# Substitution by substitution: a minibinder for a helix-turn-helix protein

Our target is a helix-turn-helix DNA binding domain protein from unclassified Caudoviricetes.

Target sequence: MQVSRREEALAKELYEHDMGIHQAEDMPWEQQIDRVTTMYRRLASTIVNSRWFKKELDSSFYRGKNSR

Starting minibinder: SIEEEMDELLEFIVDVAYEMVKSGNEDVSAEEILEEARKELDEKQRKLLDKLIEEMEEDGIDILDFIRRLIRFIEFLIRKLQ

Folding the sequences together gives this model.
Amino acid sequence: MQVSRREEALAKELYEHDMGIHQAEDMPWEQQIDRVTTMYRRLASTIVNSRWFKKELDSSFYRGKNSR
Amino acid sequence: SIEEEMDELLEFIVDVAYEMVKSGNEDVSAEEILEEARKELDEKQRKLLDKLIEEMEEDGIDILDFIRRLIRFIEFLIRKLQ
């Protein structure tokens, strides 16, 4: 699954939140298989394109300028 | 298109999850969120949701697990807003 750079960054952040600090260091995002990364990428893309996210986080930090 | 409508249904589920998590004083379950979302959909949208769930399962994504992760992420993102 392909997503914007901002959606990819959010997907990684969500993965690391789920894993916790120590486990994310041992199982880095960049080494995860497609099944895992597809789950988080789909989550991130859906959140970024949702109505509440656009409304509440309409700032440059999370704004999906390149949303798909 | 059907794909755009399916994406909109997932986005709608996120919106339902947000409202329930934001207003809830107790644990909100993925099952409750899915049922609430289905209640607000018409018959055509429910059938499309069923198809979406089936397609996600073919991709290895369980809808309830997806929503459980949404709950955690919404709580996480809300905390960042505070």
């Amino acid at each position: 699954m392909q997503v914007s750079r901002r959606e990819e960054a959010l997907a990684k952040e969500l993965y690391e939140h789920d894993m916790g600090i120590h486990q994310a260091e041992d199982m880095p995002w960049e080494q995860q298989i497609d099944r895992v990364t597809t789950m988080y990428r789909r989550l991130a893309s859906t959140i970024v394109n949702s109505r509440w996210f656009k409304k509440e986080l309409d700032s440059s930090f999370y704004r999906g300028k390149n949303s798909r | 298109s059907i794909e755009e409508e399916m994406d909109e249904l997932l986005e709608f589920i996120v919106d339902v999850a947000y409202e329930m998590v934001k207003s809830g004083n107790e644990d909100v379950s993925a099952e409750e969120i899915l049922e609430e979302a289905r209640k607000e959909l018409d018959e055509k949208q429910r059938k499309l949701l069923d198809k979406l769930i089936e397609e996600m399962e073919e991709d290895g994504i369980d809808i309830l697990d997806f929503i459980r992760r949404l709950i955690r992420f919404i709580e996480f993102l809300i905390r960042k807003l505070q």

Every structure and every effect on binding that we discuss is computed, not measured.

## Round 1: R72Q/F76M

We begin on the binder's helix 4, where Arg72 forms a salt bridge with target Asp18 and Phe76 rests against target Glu13 and His17. The variant is predicted to bind more weakly. Gln72 hardly reaches Asp18, and Met76 keeps only His17. Losing either the charge pair or the broad ring could be responsible. The starting sequence remains our working design.

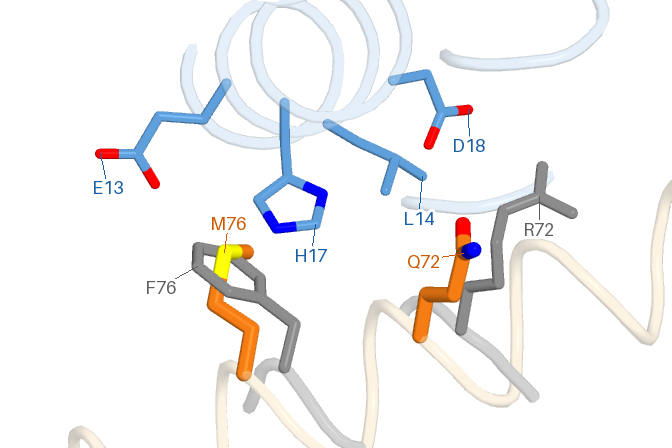
F76M and R72Q, with old side chains in gray, new ones in orange, and target Glu13, Leu14, His17 and Asp18 in blue. Here and below, any dashes link polar atoms that lie close in one sampled model; the text counts only contacts that most of the models share.

## Round 2: D15E/F66L

Binder Asp15, on helix 1, hydrogen-bonds to the backbone of target Arg51 and Trp52, while Phe66, on helix 4, lies against target Arg42 and Leu43. Predicted affinity decreases. Glu15 touches Trp52 without those bonds, Leu66 keeps only Leu43, and binder Leu70 and Leu81 lose contacts too. Both the missing bonds and the thinner packing may contribute.

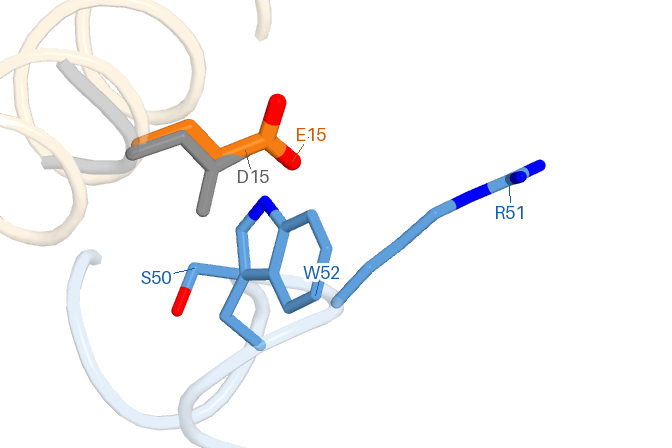
D15E beside target Ser50, Arg51 and Trp52.

## Round 3: I61Y/F76L/K80L

Ile61 sits in a binder loop against target Met39. On helix 4, Phe76 covers target Glu13 and His17, and Lys80 pairs with the charge of Glu13. We get a predicted loss. The binder cannot be placed reliably on the target, so we have no contacts to explain it.

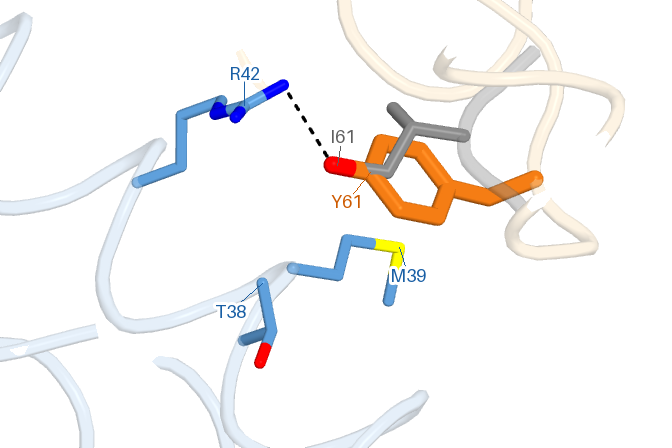
I61Y near target Thr38, Met39 and Arg42.

## Round 4: F66V/F76P/K80Q

These substitutions all fall on binder helix 4, where Phe66 meets target Arg42 and Leu43, Phe76 meets Glu13 and His17, and Lys80 bridges to Glu13. The predicted loss is large. Again, no trustworthy arrangement emerges. Proline tends to disrupt helices, which makes it a suspect, but we cannot separate it from its companions.

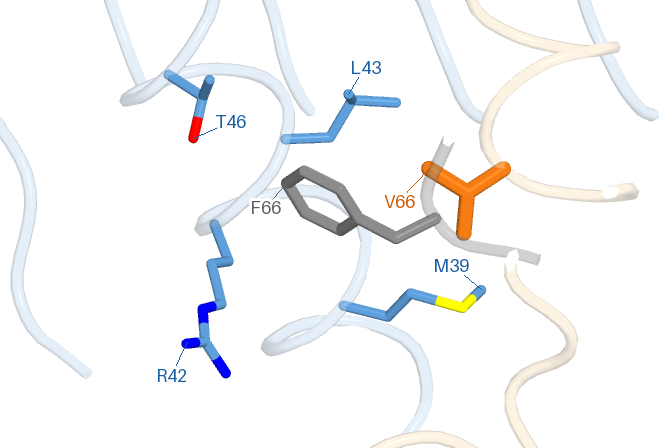
F66V with target Met39, Arg42, Leu43 and Thr46.

## Round 5: F76Y/L81F

Toward the end of binder helix 4, Phe76 contacts target Glu13 and His17, and Leu81 contacts target Leu57. This variant is predicted to bind more tightly, and it becomes the working design.

Tyr76 keeps the ring's contacts, adds target Leu14 and hydrogen-bonds to Glu13. Phe81 spreads across target Leu57, Ser60 and Phe61, although binder Phe73 lets go of target Ile47. Tyrosine plausibly suits its site by offering both a ring for packing and a hydroxyl for the carboxylate, but the larger side chain at 81 may matter as much.

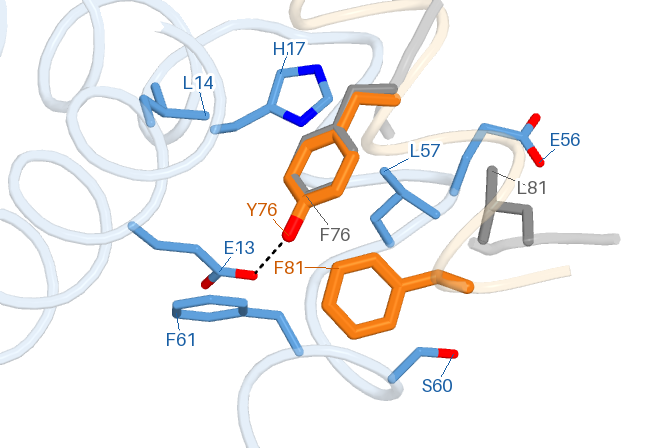
F76Y and L81F with target Glu13, Leu14, His17, Leu57, Ser60 and Phe61.

## Round 6: L10T/F66Y/L70W

Binder Leu10, on helix 1, only grazes target Arg42 and Thr46. On helix 4, Phe66 leans on target Arg42 and Leu43, and Leu70 on Leu43 and Ile47. Predicted affinity is essentially unchanged, so we keep the working design.

Trp70 adds target Thr46 and a hydrogen bond to the Leu43 backbone, Tyr66 trades Arg42 for Met39, and Thr10 stays marginal. This patch seems to accept large rings, but notice that new contacts need not add up to a gain.

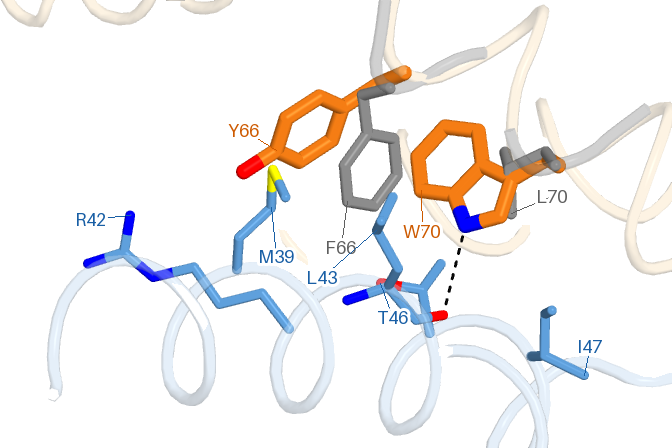
L70W and F66Y with target Met39, Arg42, Leu43, Thr46 and Ile47.

## Round 7: E11R/L77V

Binder Glu11, on helix 1, touches target Asn49 and Ser50, and Leu77, on helix 4, touches target Trp52. Predicted affinity decreases sharply. Arg11 shifts to target Thr46 and Asn49, and Val77 still reaches Trp52, but binder Asp15, Arg69 and Phe73 all lose some packing. Perhaps valine, shorter and less comfortable in a helix, alters how the binder sits, though arginine could contribute.

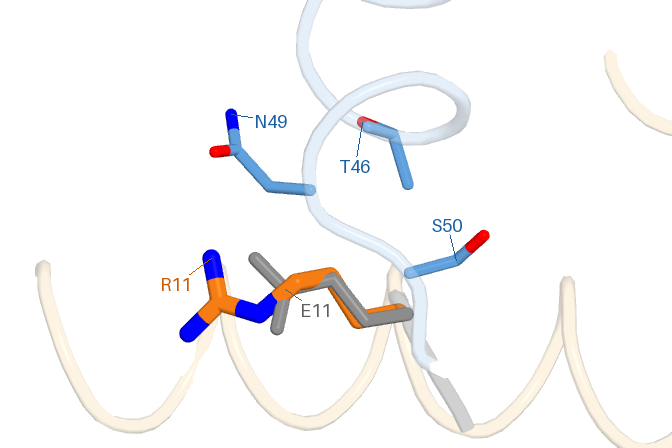
E11R beside target Thr46, Asn49 and Ser50.

## Round 8: L10K/F73K/F81M

Binder Phe73, midway along helix 4, nestles among target Leu14, His17, Asp18, Tyr40 and Leu43. Binder Leu10 skims target Arg42 and Thr46, and Phe81 covers target Leu57, Ser60 and Phe61. The variant is predicted to bind much more weakly.

Lys73 gains a salt bridge to Asp18 but gives up His17 and Tyr40. Met81 retains only Leu57, and Lys10 hardly engages. A charge pair is probably poor compensation for a ring that fills the space between target helices.

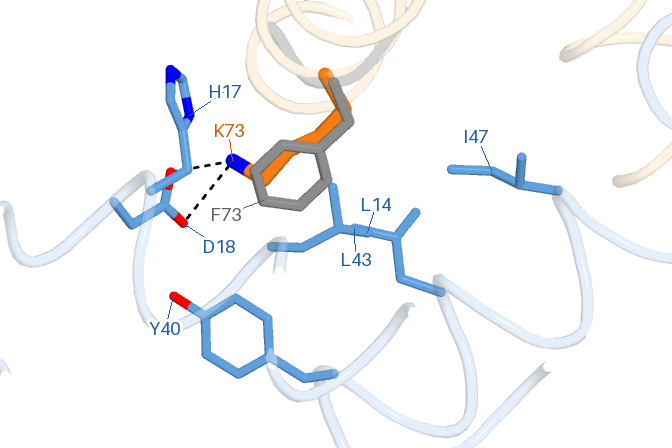
F73K among target Leu14, His17, Asp18, Tyr40, Leu43 and Ile47.

## Round 9: D15N/F66V/K80R

Recall that binder Asp15 holds the backbone of target Arg51 and Trp52, Phe66 sits on target Arg42 and Leu43, and Lys80 pairs with target Glu13. The result is a large predicted loss. Arg80 preserves the salt bridge, but Asn15 loses the backbone bonds and Val66 scarcely reaches Leu43. That points toward positions 15 and 66, where a good hydrogen-bond acceptor and a broad ring have been replaced.

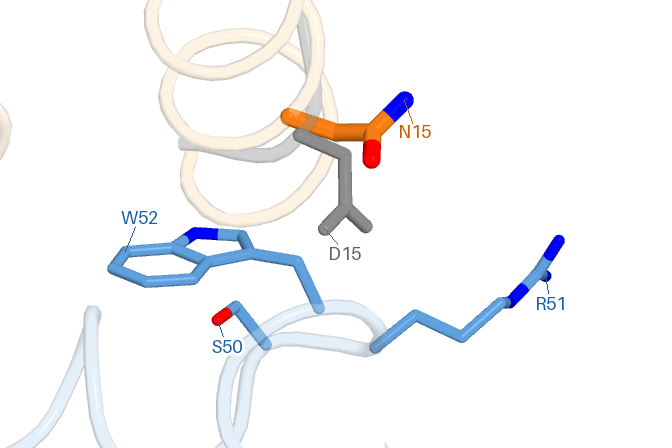
D15N near target Ser50, Arg51 and Trp52.

## Round 10: E11H/I74F

Binder Glu11 lies along target Asn49 and Ser50, while Ile74, on helix 4, rests on target Trp52. Predicted affinity decreases steeply. Both new side chains keep those partners, and His11 adds target Thr46. However, binder Val14 loses Trp52, and Asp15 loses its hold on target Arg51. One reading is that extra bulk around Trp52 displaces helix 1.

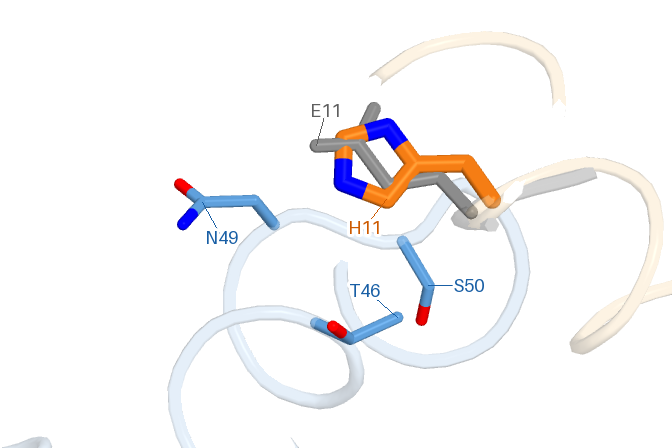
E11H with target Thr46, Asn49 and Ser50.

## Round 11: F73M/K80H

We return to binder Phe73, in its pocket of target Leu14, His17, Asp18, Tyr40 and Leu43, and to Lys80, the partner of target Glu13. This pair of substitutions brings a predicted loss. Met73 holds only Leu14 and Asp18, and His80 just brushes Glu13. Hydrophobic character alone may be insufficient at 73, though the missing salt bridge could also explain the result.

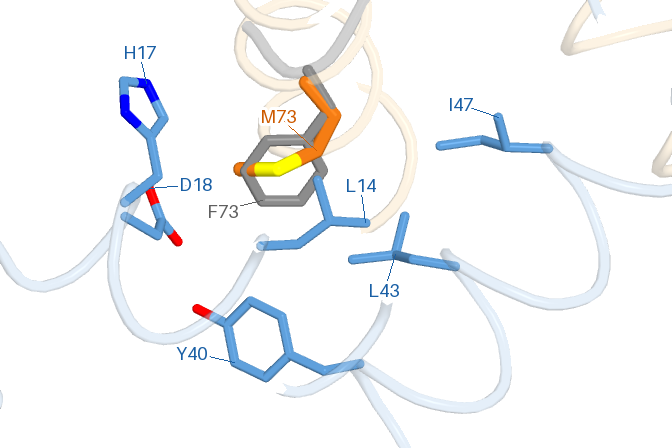
F73M among target Leu14, His17, Asp18, Tyr40, Leu43 and Ile47.

## Round 12: V14S/E54K/D59E

Binder Val14, on helix 1, sits against target Thr46, Ser50 and Trp52. On helix 3, Glu54 has no consistent target partner, and Asp59 now only grazes target Arg42. Predicted affinity increases, and we carry all three substitutions into the working design.

Ser14 hydrogen-bonds to Ser50 and Trp52, Glu59 makes a salt bridge with Arg42, and Lys54 still finds no steady partner. A small hydroxyl likely suits the polar groups of serine and tryptophan, while glutamate offers extra reach toward arginine. We cannot tell which matters more.

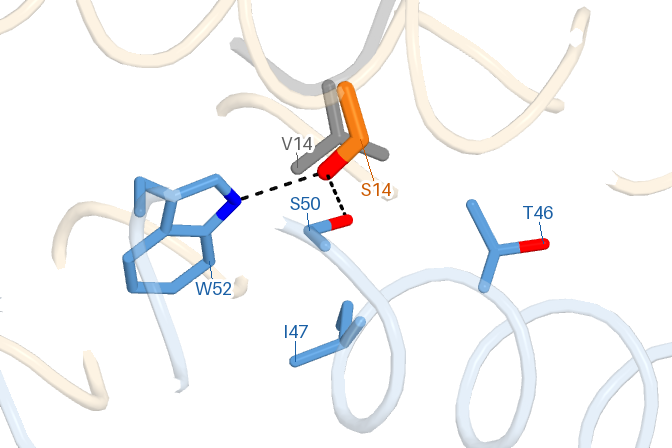
V14S with target Thr46, Ile47, Ser50 and Trp52.

## Round 13: E11K/D15E/Y18R

Along binder helix 1, Glu11 touches target Asn49, and Asp15 bonds to the backbone of target Arg51 and Trp52. Binder Tyr18 lies against target Trp52 and Glu56, hydrogen-bonding to the latter. The variant is predicted to bind about as tightly, and the working design stands.

Lys11 keeps Asn49, while Arg18 keeps Trp52 and forms a salt bridge with Glu56. Glu15 retains the backbone bonds it lacked in round 2, so its fit apparently depends on its surroundings.

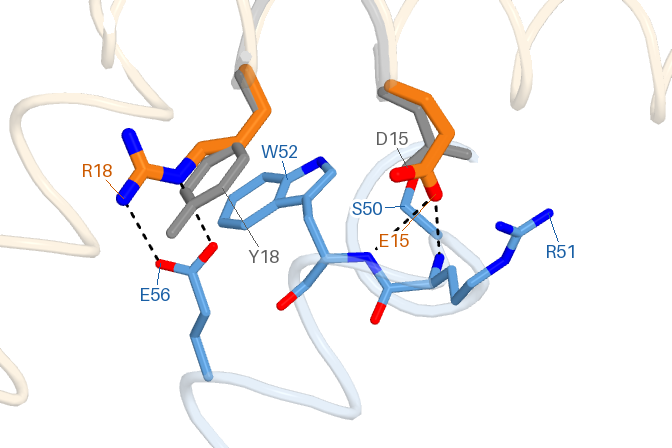
D15E and Y18R beside target Ser50, Arg51, Trp52 and Glu56.

## Round 14: F66Y/I74K/L77F

On binder helix 4, Phe66 contacts target Arg42 and Leu43, Ile74 contacts Trp52, and Leu77 contacts Ile47 and Trp52. We see a large predicted loss.

Yet Tyr66 gains hydrogen bonds, Lys74 still meets Trp52, and Phe77 adds target Leu10, Leu14 and Phe53, so the contacts explain little. Burying lysine's charge may be costly. Crowding is also possible, since binder Phe73 loses target Leu43 and binder Tyr76 loses target Leu14.

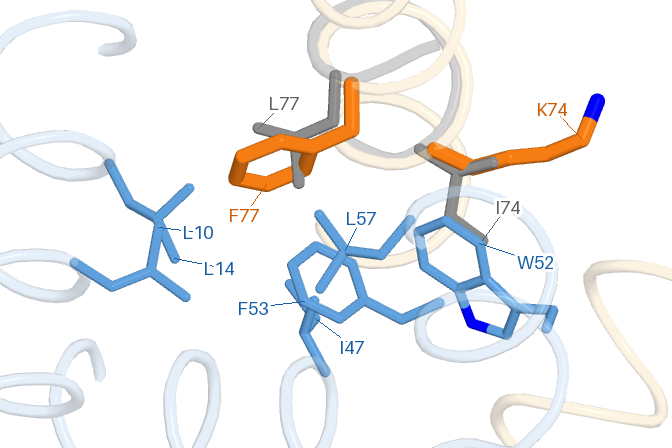
L77F and I74K with target Leu10, Leu14, Ile47, Trp52, Phe53 and Leu57.

## Round 15: S14R/M56L/R69S

Binder Ser14 hydrogen-bonds to target Ser50 and Trp52, and Met56, on helix 3, touches target Arg42. On helix 4, Arg69 bridges to target Asp18, hydrogen-bonds to Tyr40 and lies across Met39 and Leu43. The variant is predicted to bind far more weakly. With no dependable model of the complex, we can only suspect crowding at 14 or the removal of Arg69's network.

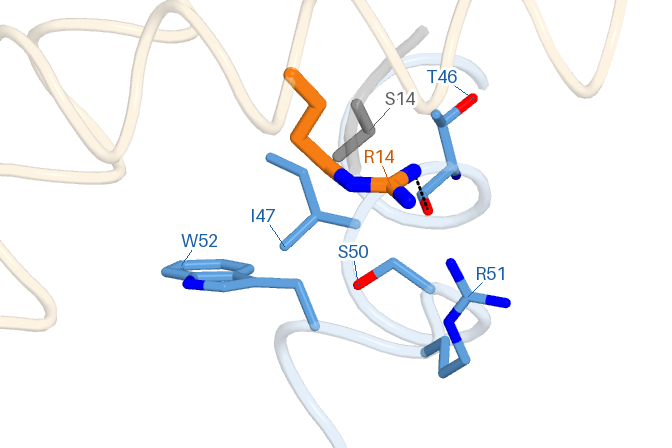
S14R near target Thr46, Ile47, Ser50, Arg51 and Trp52.

## Round 16: L10F/K22W/R69N

On binder helix 1, Leu10 skims target Arg42 and Thr46, and Lys22 has no regular target contact. Binder Arg69 ties together target Asp18, Met39, Tyr40 and Leu43. Predicted affinity decreases. Phe10 and Trp22 remain peripheral, while Asn69 keeps only Leu43. The likeliest cause is that short, neutral asparagine cannot replace arginine's salt bridge and hydrogen bond.

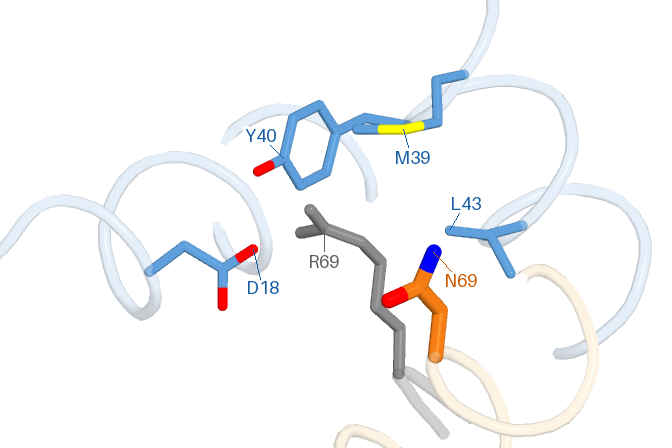
R69N with target Asp18, Met39, Tyr40 and Leu43.

## What this target wants from a binder

Our best design is the one from round 12. It carries V14S/E54K/D59E/F76Y/L81F and is predicted to bind much more tightly than the start, with a confidently modelled interface.

Final sequence: SIEEEMDELLEFISDVAYEMVKSGNEDVSAEEILEEARKELDEKQRKLLDKLIKEMEEEGIDILDFIRRLIRFIEYLIRKFQ

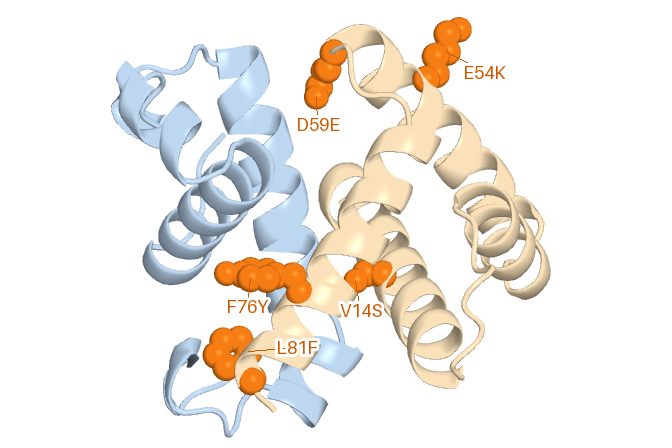
The whole final complex, with the target in pale blue, the binder in pale orange and side chains that differ from the start as orange spheres.

Substitutions always came in groups, so our lessons about single positions are inferences. On binder helix 4, the predictions favor aromatic rings: Phe66 over target Leu43, Phe73 between target Leu14 and Tyr40, Tyr76 beside target Glu13, and Phe81 on target Leu57. Next to target Trp52, they favor keeping the binder's aliphatic Ile74 and Leu77.

Around that core, they favor complementary charges: binder Arg69 and Arg72 for target Asp18, Lys80 for target Glu13, and Glu59 for target Arg42. On helix 1, they favor a small hydroxyl side chain at 14, for target Ser50 and Trp52, and a carboxylate at 15, for the nearby target backbone.

The predictions argue against removing the rings at 66, 73 and 76, shortening Arg69, giving up salt bridges, or putting charge or extra bulk at 74. They also suggest that a new contact is worth little when it disturbs those already in place.